Biochemist: The target is the putative membrane associated progesterone receptor from Perkinsus marinus: MTIPTKAGWTAAELSAYDGSNDTPILIGVKGKVYNVWTRPDFYGPGGGYHVFAGRDASRLLAKGILDEADDNGEELNKHELEQLDDWAQMFESKYPYVGTLAE

The starting nanobody, numbered sequentially like the target, is: QVQLVESGGSLVQPGGSLRLSCAASGRTFSNYIMGWFRQAPGKEREFVAAISSSGGETNYADSAKGRFTLSRDNTKNTVYLQMNSLKPDDTAVYYCAAVLGFFIRRGEDTYNYWGQGTQVTVSS

Folding the sequences together gives this model.
Amino acid sequence: MTIPTKAGWTAAELSAYDGSNDTPILIGVKGKVYNVWTRPDFYGPGGGYHVFAGRDASRLLAKGILDEADDNGEELNKHELEQLDDWAQMFESKYPYVGTLAE
Amino acid sequence: QVQLVESGGSLVQPGGSLRLSCAASGRTFSNYIMGWFRQAPGKEREFVAAISSSGGETNYADSAKGRFTLSRDNTKNTVYLQMNSLKPDDTAVYYCAAVLGFFIRRGEDTYNYWGQGTQVTVSS
């Protein structure tokens, strides 16, 4: 299933694409959105990274956590921003880019 | 970006021991899963061992289990592979590898960064 490139993906729009019922799996990272359809074993329902599916995962990735309850809500510090940058480079290298996150 | 440099490979006798090191450059080393792979002449590269970013989980190939111990020191950006009871079949180039992730994977295609390798030769 292909998804056309789109500017301004909203949270509501992304939430429909979490791999449930064979939808595409979209993940927001550092202002960009990626289609991770090739790894439903990672990101699909039942996968260990499914918490990222259909949402902006930037804070979870930056903080290195798999549970939103562990997010303290504070601004990302220098280390967390560097970690997010590493994740963003990985997503950019491995998965199709399909647009930007809404502001 | 992470740059990885292996060291410690040498010639050892069967039954001997050897400690490999992999030094990593990068400010976020503590976020990487680190693995060791090896490639013997004429064979495909194979998984040896991996350690989670925190060091709390390790995973060993059957051929390494019980003989090799993988550890990491995140303050020194280094992982260590202690290899004991070495056999001629352990002769290979050993590669350090790294990937961002929360769960250890064995497939070489899941690792993003690779060192140049260090030669281990086990021979009488």

Structural biologist: Every structure and binding effect here is a computational prediction, with nothing measured at the bench.

Biochemist: So if I introduce L100F into the binder, does predicted binding go down?

Structural biologist: Yes, it drops. L100, in CDR3, rests against D86 and W87 on a target helix. With phenylalanine there, the binder has no reliable placement. The rigid ring may be too bulky for that spot.

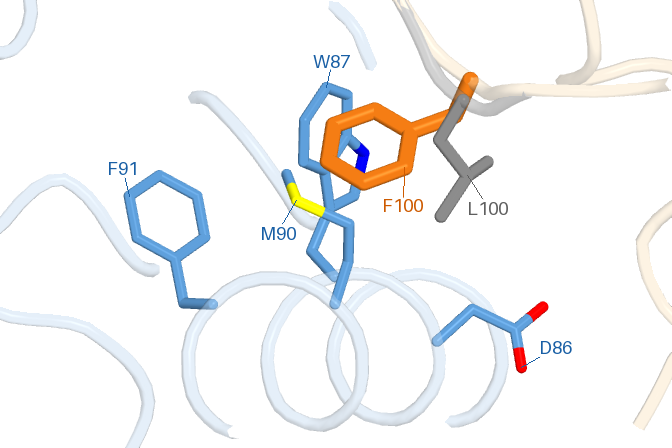
L100F overlaid on the earlier pose near target D86, W87, M90 and F91, with the old side chain gray, the new one orange and target residues blue. In every panel, a dashed line is a polar contact in that particular model; the text counts only contacts that most of the models share.

Biochemist: Up, down or flat: how does G101T affect modelled binding?

Structural biologist: Down. The binder's G101 only grazes target Y49 and W87, yet this mutant finds no convincing pose. Glycine may give CDR3 a backbone shape or a close approach that threonine cannot match.

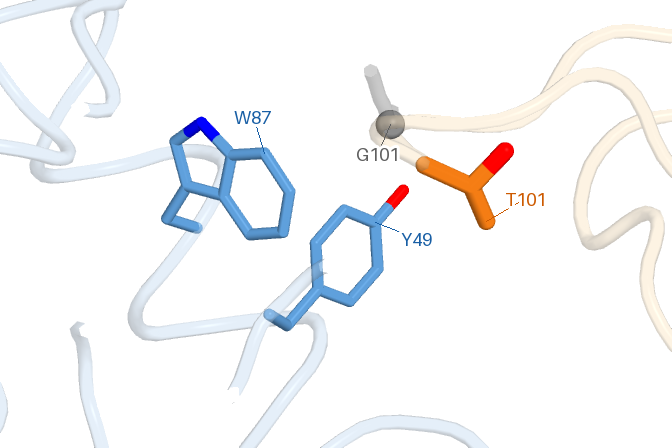
G101T overlaid on the earlier pose, beside target Y49 and W87.

Biochemist: Does N31Q with F103L hurt predicted binding?

Structural biologist: Yes, it hurts. N31, in CDR1, hydrogen-bonds to target Q83. F103, in CDR3, lies against the target's loop residues G48, Y49 and L66, with a backbone hydrogen bond to Y49. The mutant's position is uncertain, and this pair alone cannot tell us which change is responsible.

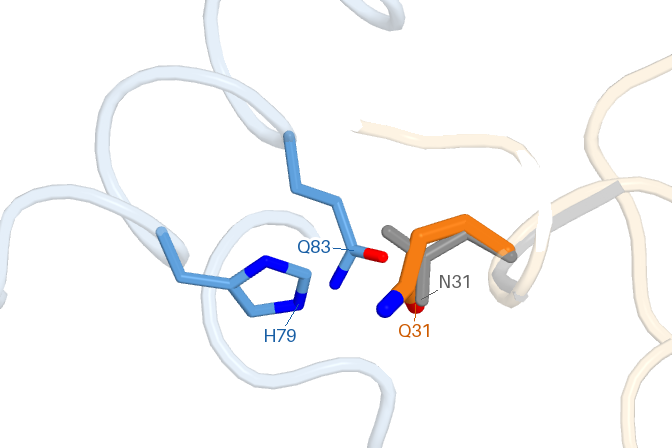
N31Q overlaid on the earlier pose, near target H79 and Q83.

Biochemist: What happens to predicted binding when the binder carries only N31Q?

Structural biologist: It deteriorates, again without a dependable pose, so this change is enough by itself. Glutamine keeps the amide but adds a carbon, perhaps overshooting the position asparagine uses to meet target Q83.

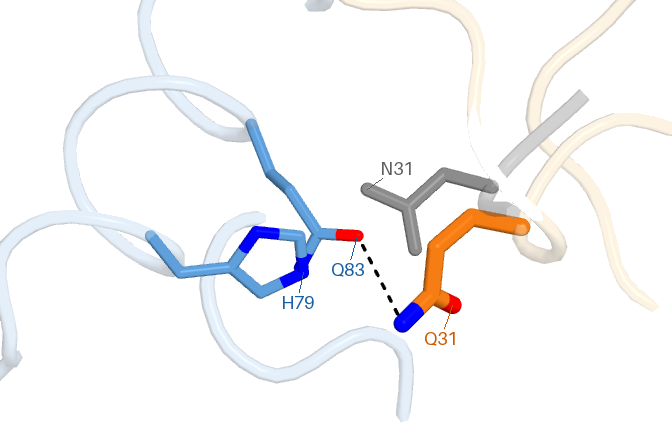
N31Q with target H79 and Q83.

Biochemist: True or false: N31T, G101T and F102L together would favor binding in the model.

Structural biologist: False; they would disfavor it, and no clear binding arrangement emerges. The binder's F102 nestles among target Y49, F52, G64, I65, L66 and W87, a largely hydrophobic pocket that leucine may fill less well. But the amide facing target Q83 goes too, and G101T already costs on its own.

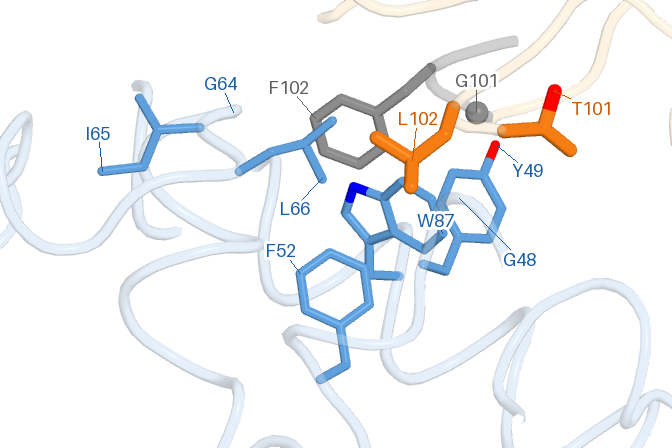
F102L and G101T overlaid on the earlier pose, among target residues including Y49, F52, L66 and W87.

Biochemist: If I introduce Y32F, L100F and F103E, does computed binding go down?

Structural biologist: Yes, it falls, and the docking is unresolved. Y32F removes the CDR1 hydroxyl that can hydrogen-bond to target D86, while F103E brings a charge to the greasy surface of target Y49 and L66. Either could hurt, though L100F alone might account for the result.

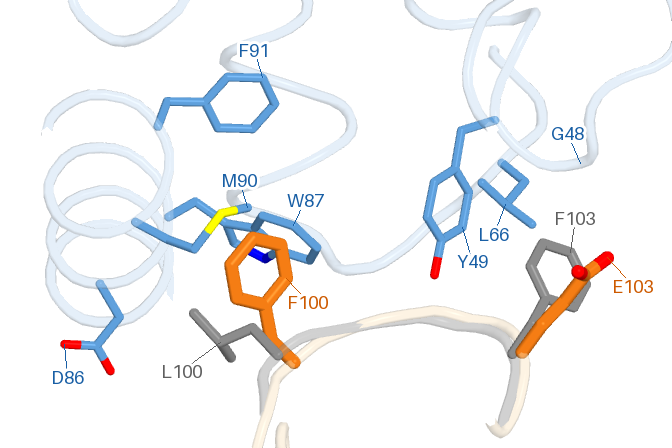
L100F and F103E overlaid on the earlier pose, near target Y49, L66, D86 and W87.

Biochemist: Up, down or flat for predicted binding with R27K, F103R and N112W?

Structural biologist: Down. In the starting design, CDR1's R27 leans on target E82, F103 covers the hydrophobic loop patch, and CDR3's N112 just brushes target M90 and K94. Arginine seems a poor match for that patch, but with no trustworthy pose I cannot separate the changes.

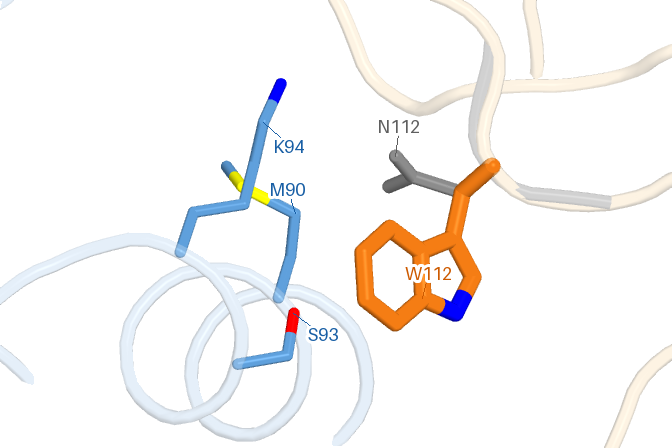
N112W overlaid on the earlier pose, near target M90, S93 and K94.

Biochemist: Does Y32H with G101S hurt modelled binding?

Structural biologist: Yes, and the binder fails to settle in a definite position. Histidine may fall short of target D86, which tyrosine reaches. Even serine could crowd the glycine's place beside target Y49 and W87, though neither change is isolated.

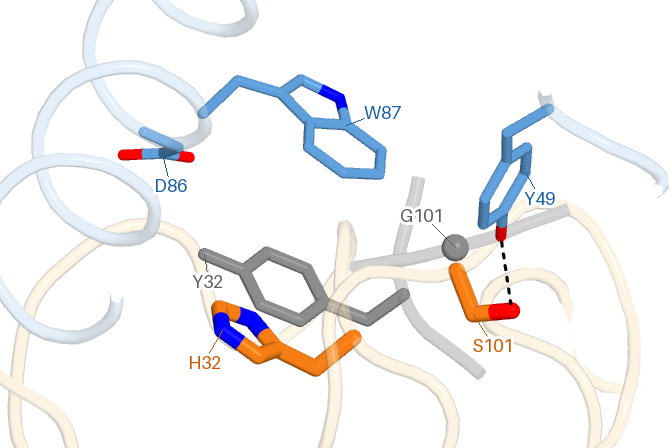
G101S and Y32H with target Y49, D86 and W87.

Biochemist: What is expected to happen to binding with R27N, T28N and G101L?

Structural biologist: It probably deteriorates. The binder's R27 and T28 both touch target E82, and T28 hydrogen-bonds to D86. The mutant, whose placement is unclear, gives up a positive charge near those acids and also replaces the CDR3 glycine. Either might matter.

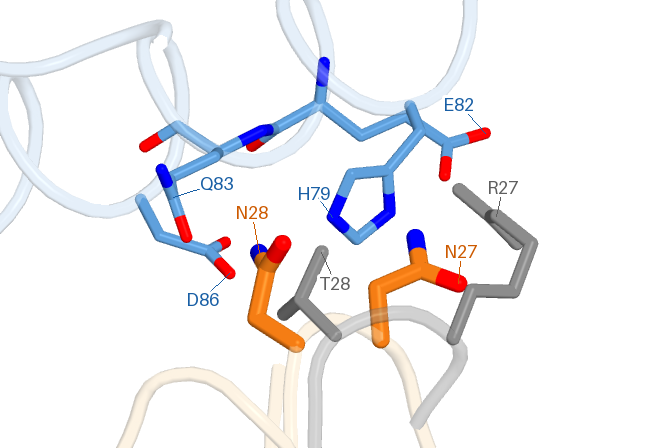
T28N and R27N overlaid on the earlier pose, near target H79, E82, Q83 and D86.

Biochemist: True or false: relative to the running best, Y32R with G101F would favor predicted binding.

Structural biologist: False; it would disfavor it. Arginine could in principle replace tyrosine's hydrogen bond to target D86 with a salt bridge, but no credible pose supports that. A ring in place of the binder's G101 may be the obstacle. The starting design remains the running best.

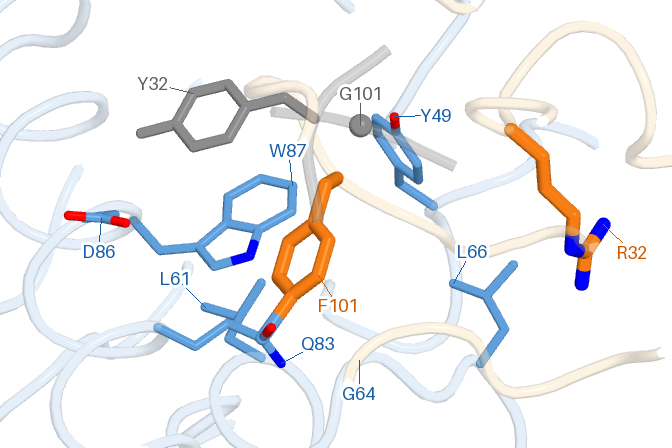
G101F and Y32R among target residues including Y49, Q83, D86 and W87.

Biochemist: If I introduce L100I, does predicted binding go down?

Structural biologist: No, it goes up by a large margin. Isoleucine keeps leucine's contacts with target D86 and W87 and adds M90. Elsewhere, the binder's T28 and Y32 now press against D86, and its N112 hydrogen-bonds to target S93, although the hydrogen bonds from N31 to Q83 and Y32 to D86 disappear.

Isoleucine is the same size as leucine but branches nearer the backbone. Given the phenylalanine result, I infer that this helix face rewards a compact, well-shaped aliphatic group over added bulk. L100I is carried forward.

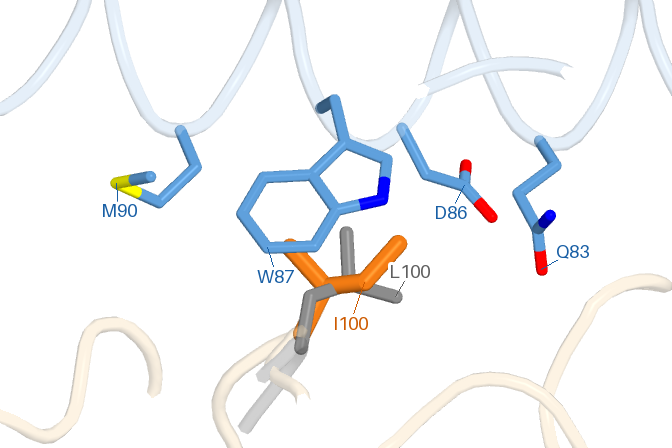
L100I with target Q83, D86, W87 and M90.

Biochemist: Up, down or flat: how do S30R and F103I affect computed binding?

Structural biologist: Up. S30, in CDR1, has no lasting contact, whereas arginine reaches target H79, lying against it and forming a hydrogen bond. I103 covers target G48, Y49 and L66 as phenylalanine does, and restores the backbone hydrogen bond to Y49 that the running best lacks. So that patch apparently needs no ring.

The binder's F102 also picks up target L61 and Q83 while leaving I65. Its R27 stops resting on E82, and its D109 loses a backbone hydrogen bond to target K94. Both changes are kept, with the credit undivided.

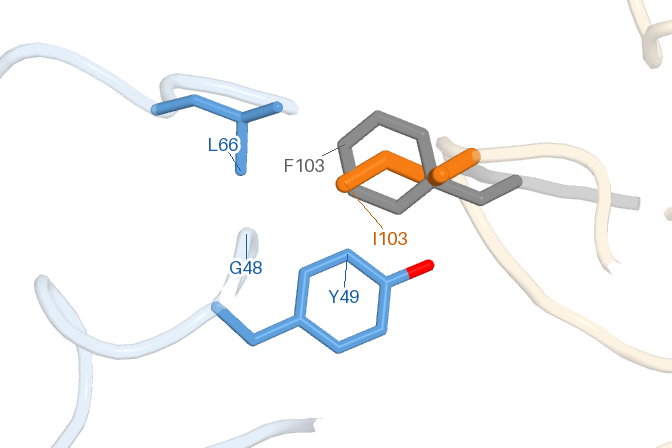
F103I with target G48, Y49 and L66.

Biochemist: Does T28K hurt predicted binding?

Structural biologist: Yes, it hurts. T28 now only skims target E82 and D86, and lysine packs against D86 and forms a salt bridge with it. But the binder's R30 loses its hydrogen bond to target H79. That trade may explain the drop; an added salt bridge is no guarantee of a gain. Threonine stays in the running best.

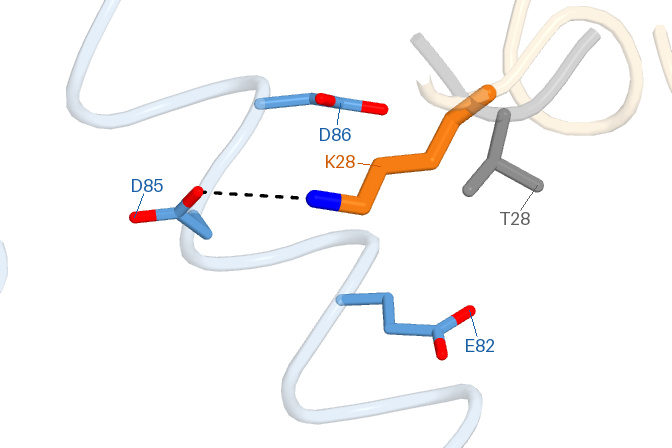
T28K with target E82, D85 and D86.

Biochemist: What happens to modelled binding when the binder carries R27L, T28R and R105Y?

Structural biologist: It probably improves. By this point the binder's R27 has a salt bridge to target D86. L27 makes no persistent contact, but R28 takes over that bridge, lies along E82 and D86, and hydrogen-bonds to the backbone of E82. Arginine's broad guanidinium may engage this helix in ways lysine cannot, although lysine was tried with R27 still next door.

In CDR3, R105 touches target F42, and tyrosine keeps that contact while adding Y49, a natural fit between aromatic neighbors. No change is isolated, and all three enter the running best.

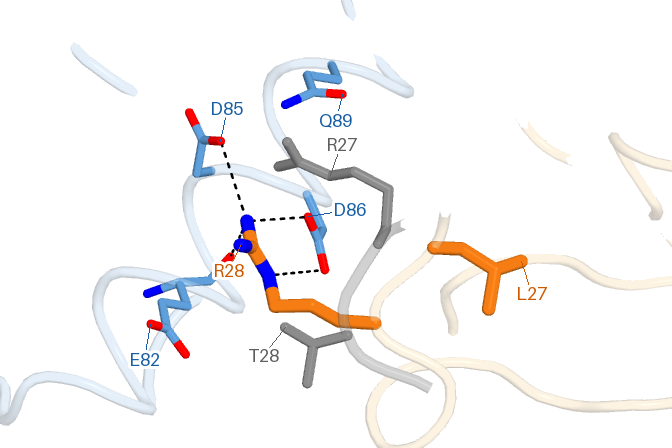
T28R and R27L with target E82, D85, D86 and Q89.

Biochemist: True or false: R28Y, I100F and F102L would favor predicted binding over the running best.

Structural biologist: False; they would strongly disfavor it. Y28 loses arginine's salt bridge and hydrogen bond and scarcely meets target D86. F100 holds D86 and W87 but loses M90. L102 keeps its backbone hydrogen bond to target Y49 but no longer reaches F52, L61 or Q83.

The binder also shifts, losing contacts from its R30 to E82, N31 to Q83 and Y105 to Y49. Several anchors seem to weaken at once, so I cannot blame just one.

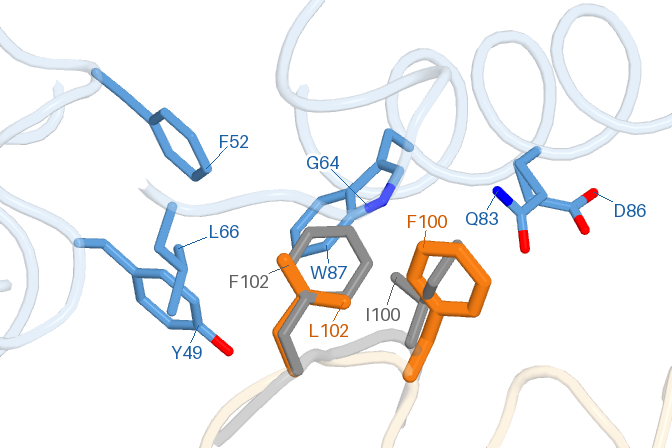
F102L and I100F among target residues including Y49, F52, D86 and W87.

Biochemist: If I introduce N31S, F102V and I103L, does computed binding go down?

Structural biologist: Yes, it drops. V102 retains the backbone hydrogen bond to target Y49, but packs only against G64 and L66, leaving much of the pocket unfilled. L103 makes the same contacts as isoleucine, and S31 hydrogen-bonds to target Q83 instead of D86. The binder's Y32 regains D86, and its R30 settles against H79 but loses the salt bridge to E82. The emptier pocket is my likeliest explanation, though it isn't tested separately.

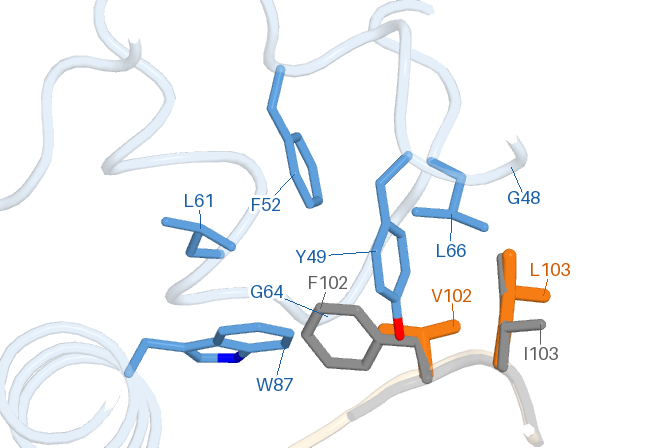
F102V and I103L among target residues including Y49, F52, L66 and W87.

Biochemist: Which design comes out best overall?

Structural biologist: The one carrying R27L, T28R, S30R, L100I, F103I and R105Y. It is predicted to bind far better than the start, with a confidently modelled interface: QVQLVESGGSLVQPGGSLRLSCAASGLRFRNYIMGWFRQAPGKEREFVAAISSSGGETNYADSAKGRFTLSRDNTKNTVYLQMNSLKPDDTAVYYCAAVIGFIIYRGEDTYNYWGQGTQVTVSS

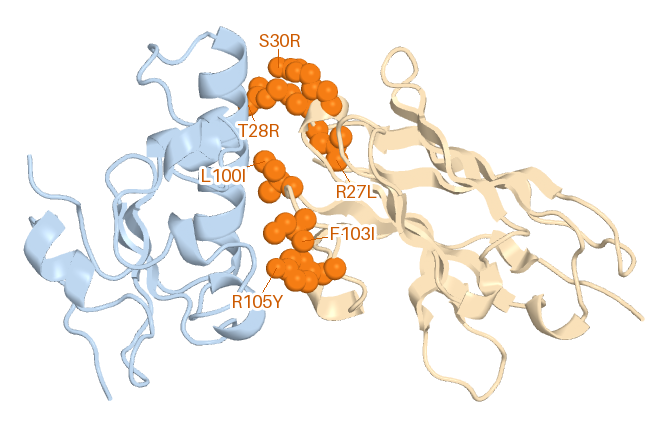
The final complex, with the target pale blue, the binder pale orange and side chains that differ from the start as orange spheres.

Biochemist: What does this target want from a binder?

Structural biologist: The predictions favor a hydrophobic CDR3 and a positively charged CDR1. In CDR3, that means isoleucine at 100 against target W87 and M90, glycine at 101, and phenylalanine at 102 filling the pocket around target Y49, F52, L61, L66 and W87. Isoleucine at 103 covers the neighboring loops, and the backbone at both 102 and 103 hydrogen-bonds to Y49. The binder's Y105 meets target F42 and Y49, supported by its T110 on F42 and a salt bridge from its D109 to target R39.

In CDR1, they favor arginines at 28 and 30, facing target H79, E82 and D86, and a short amide at 31 beside Q83 and D86.

They argue against phenylalanine at 100, threonine at 101, glutamine at 31, and lysine at 28 alongside R27. Other side chains at 101, smaller ones at 102 and charges at 103 also look best avoided, though that evidence comes only from combined changes.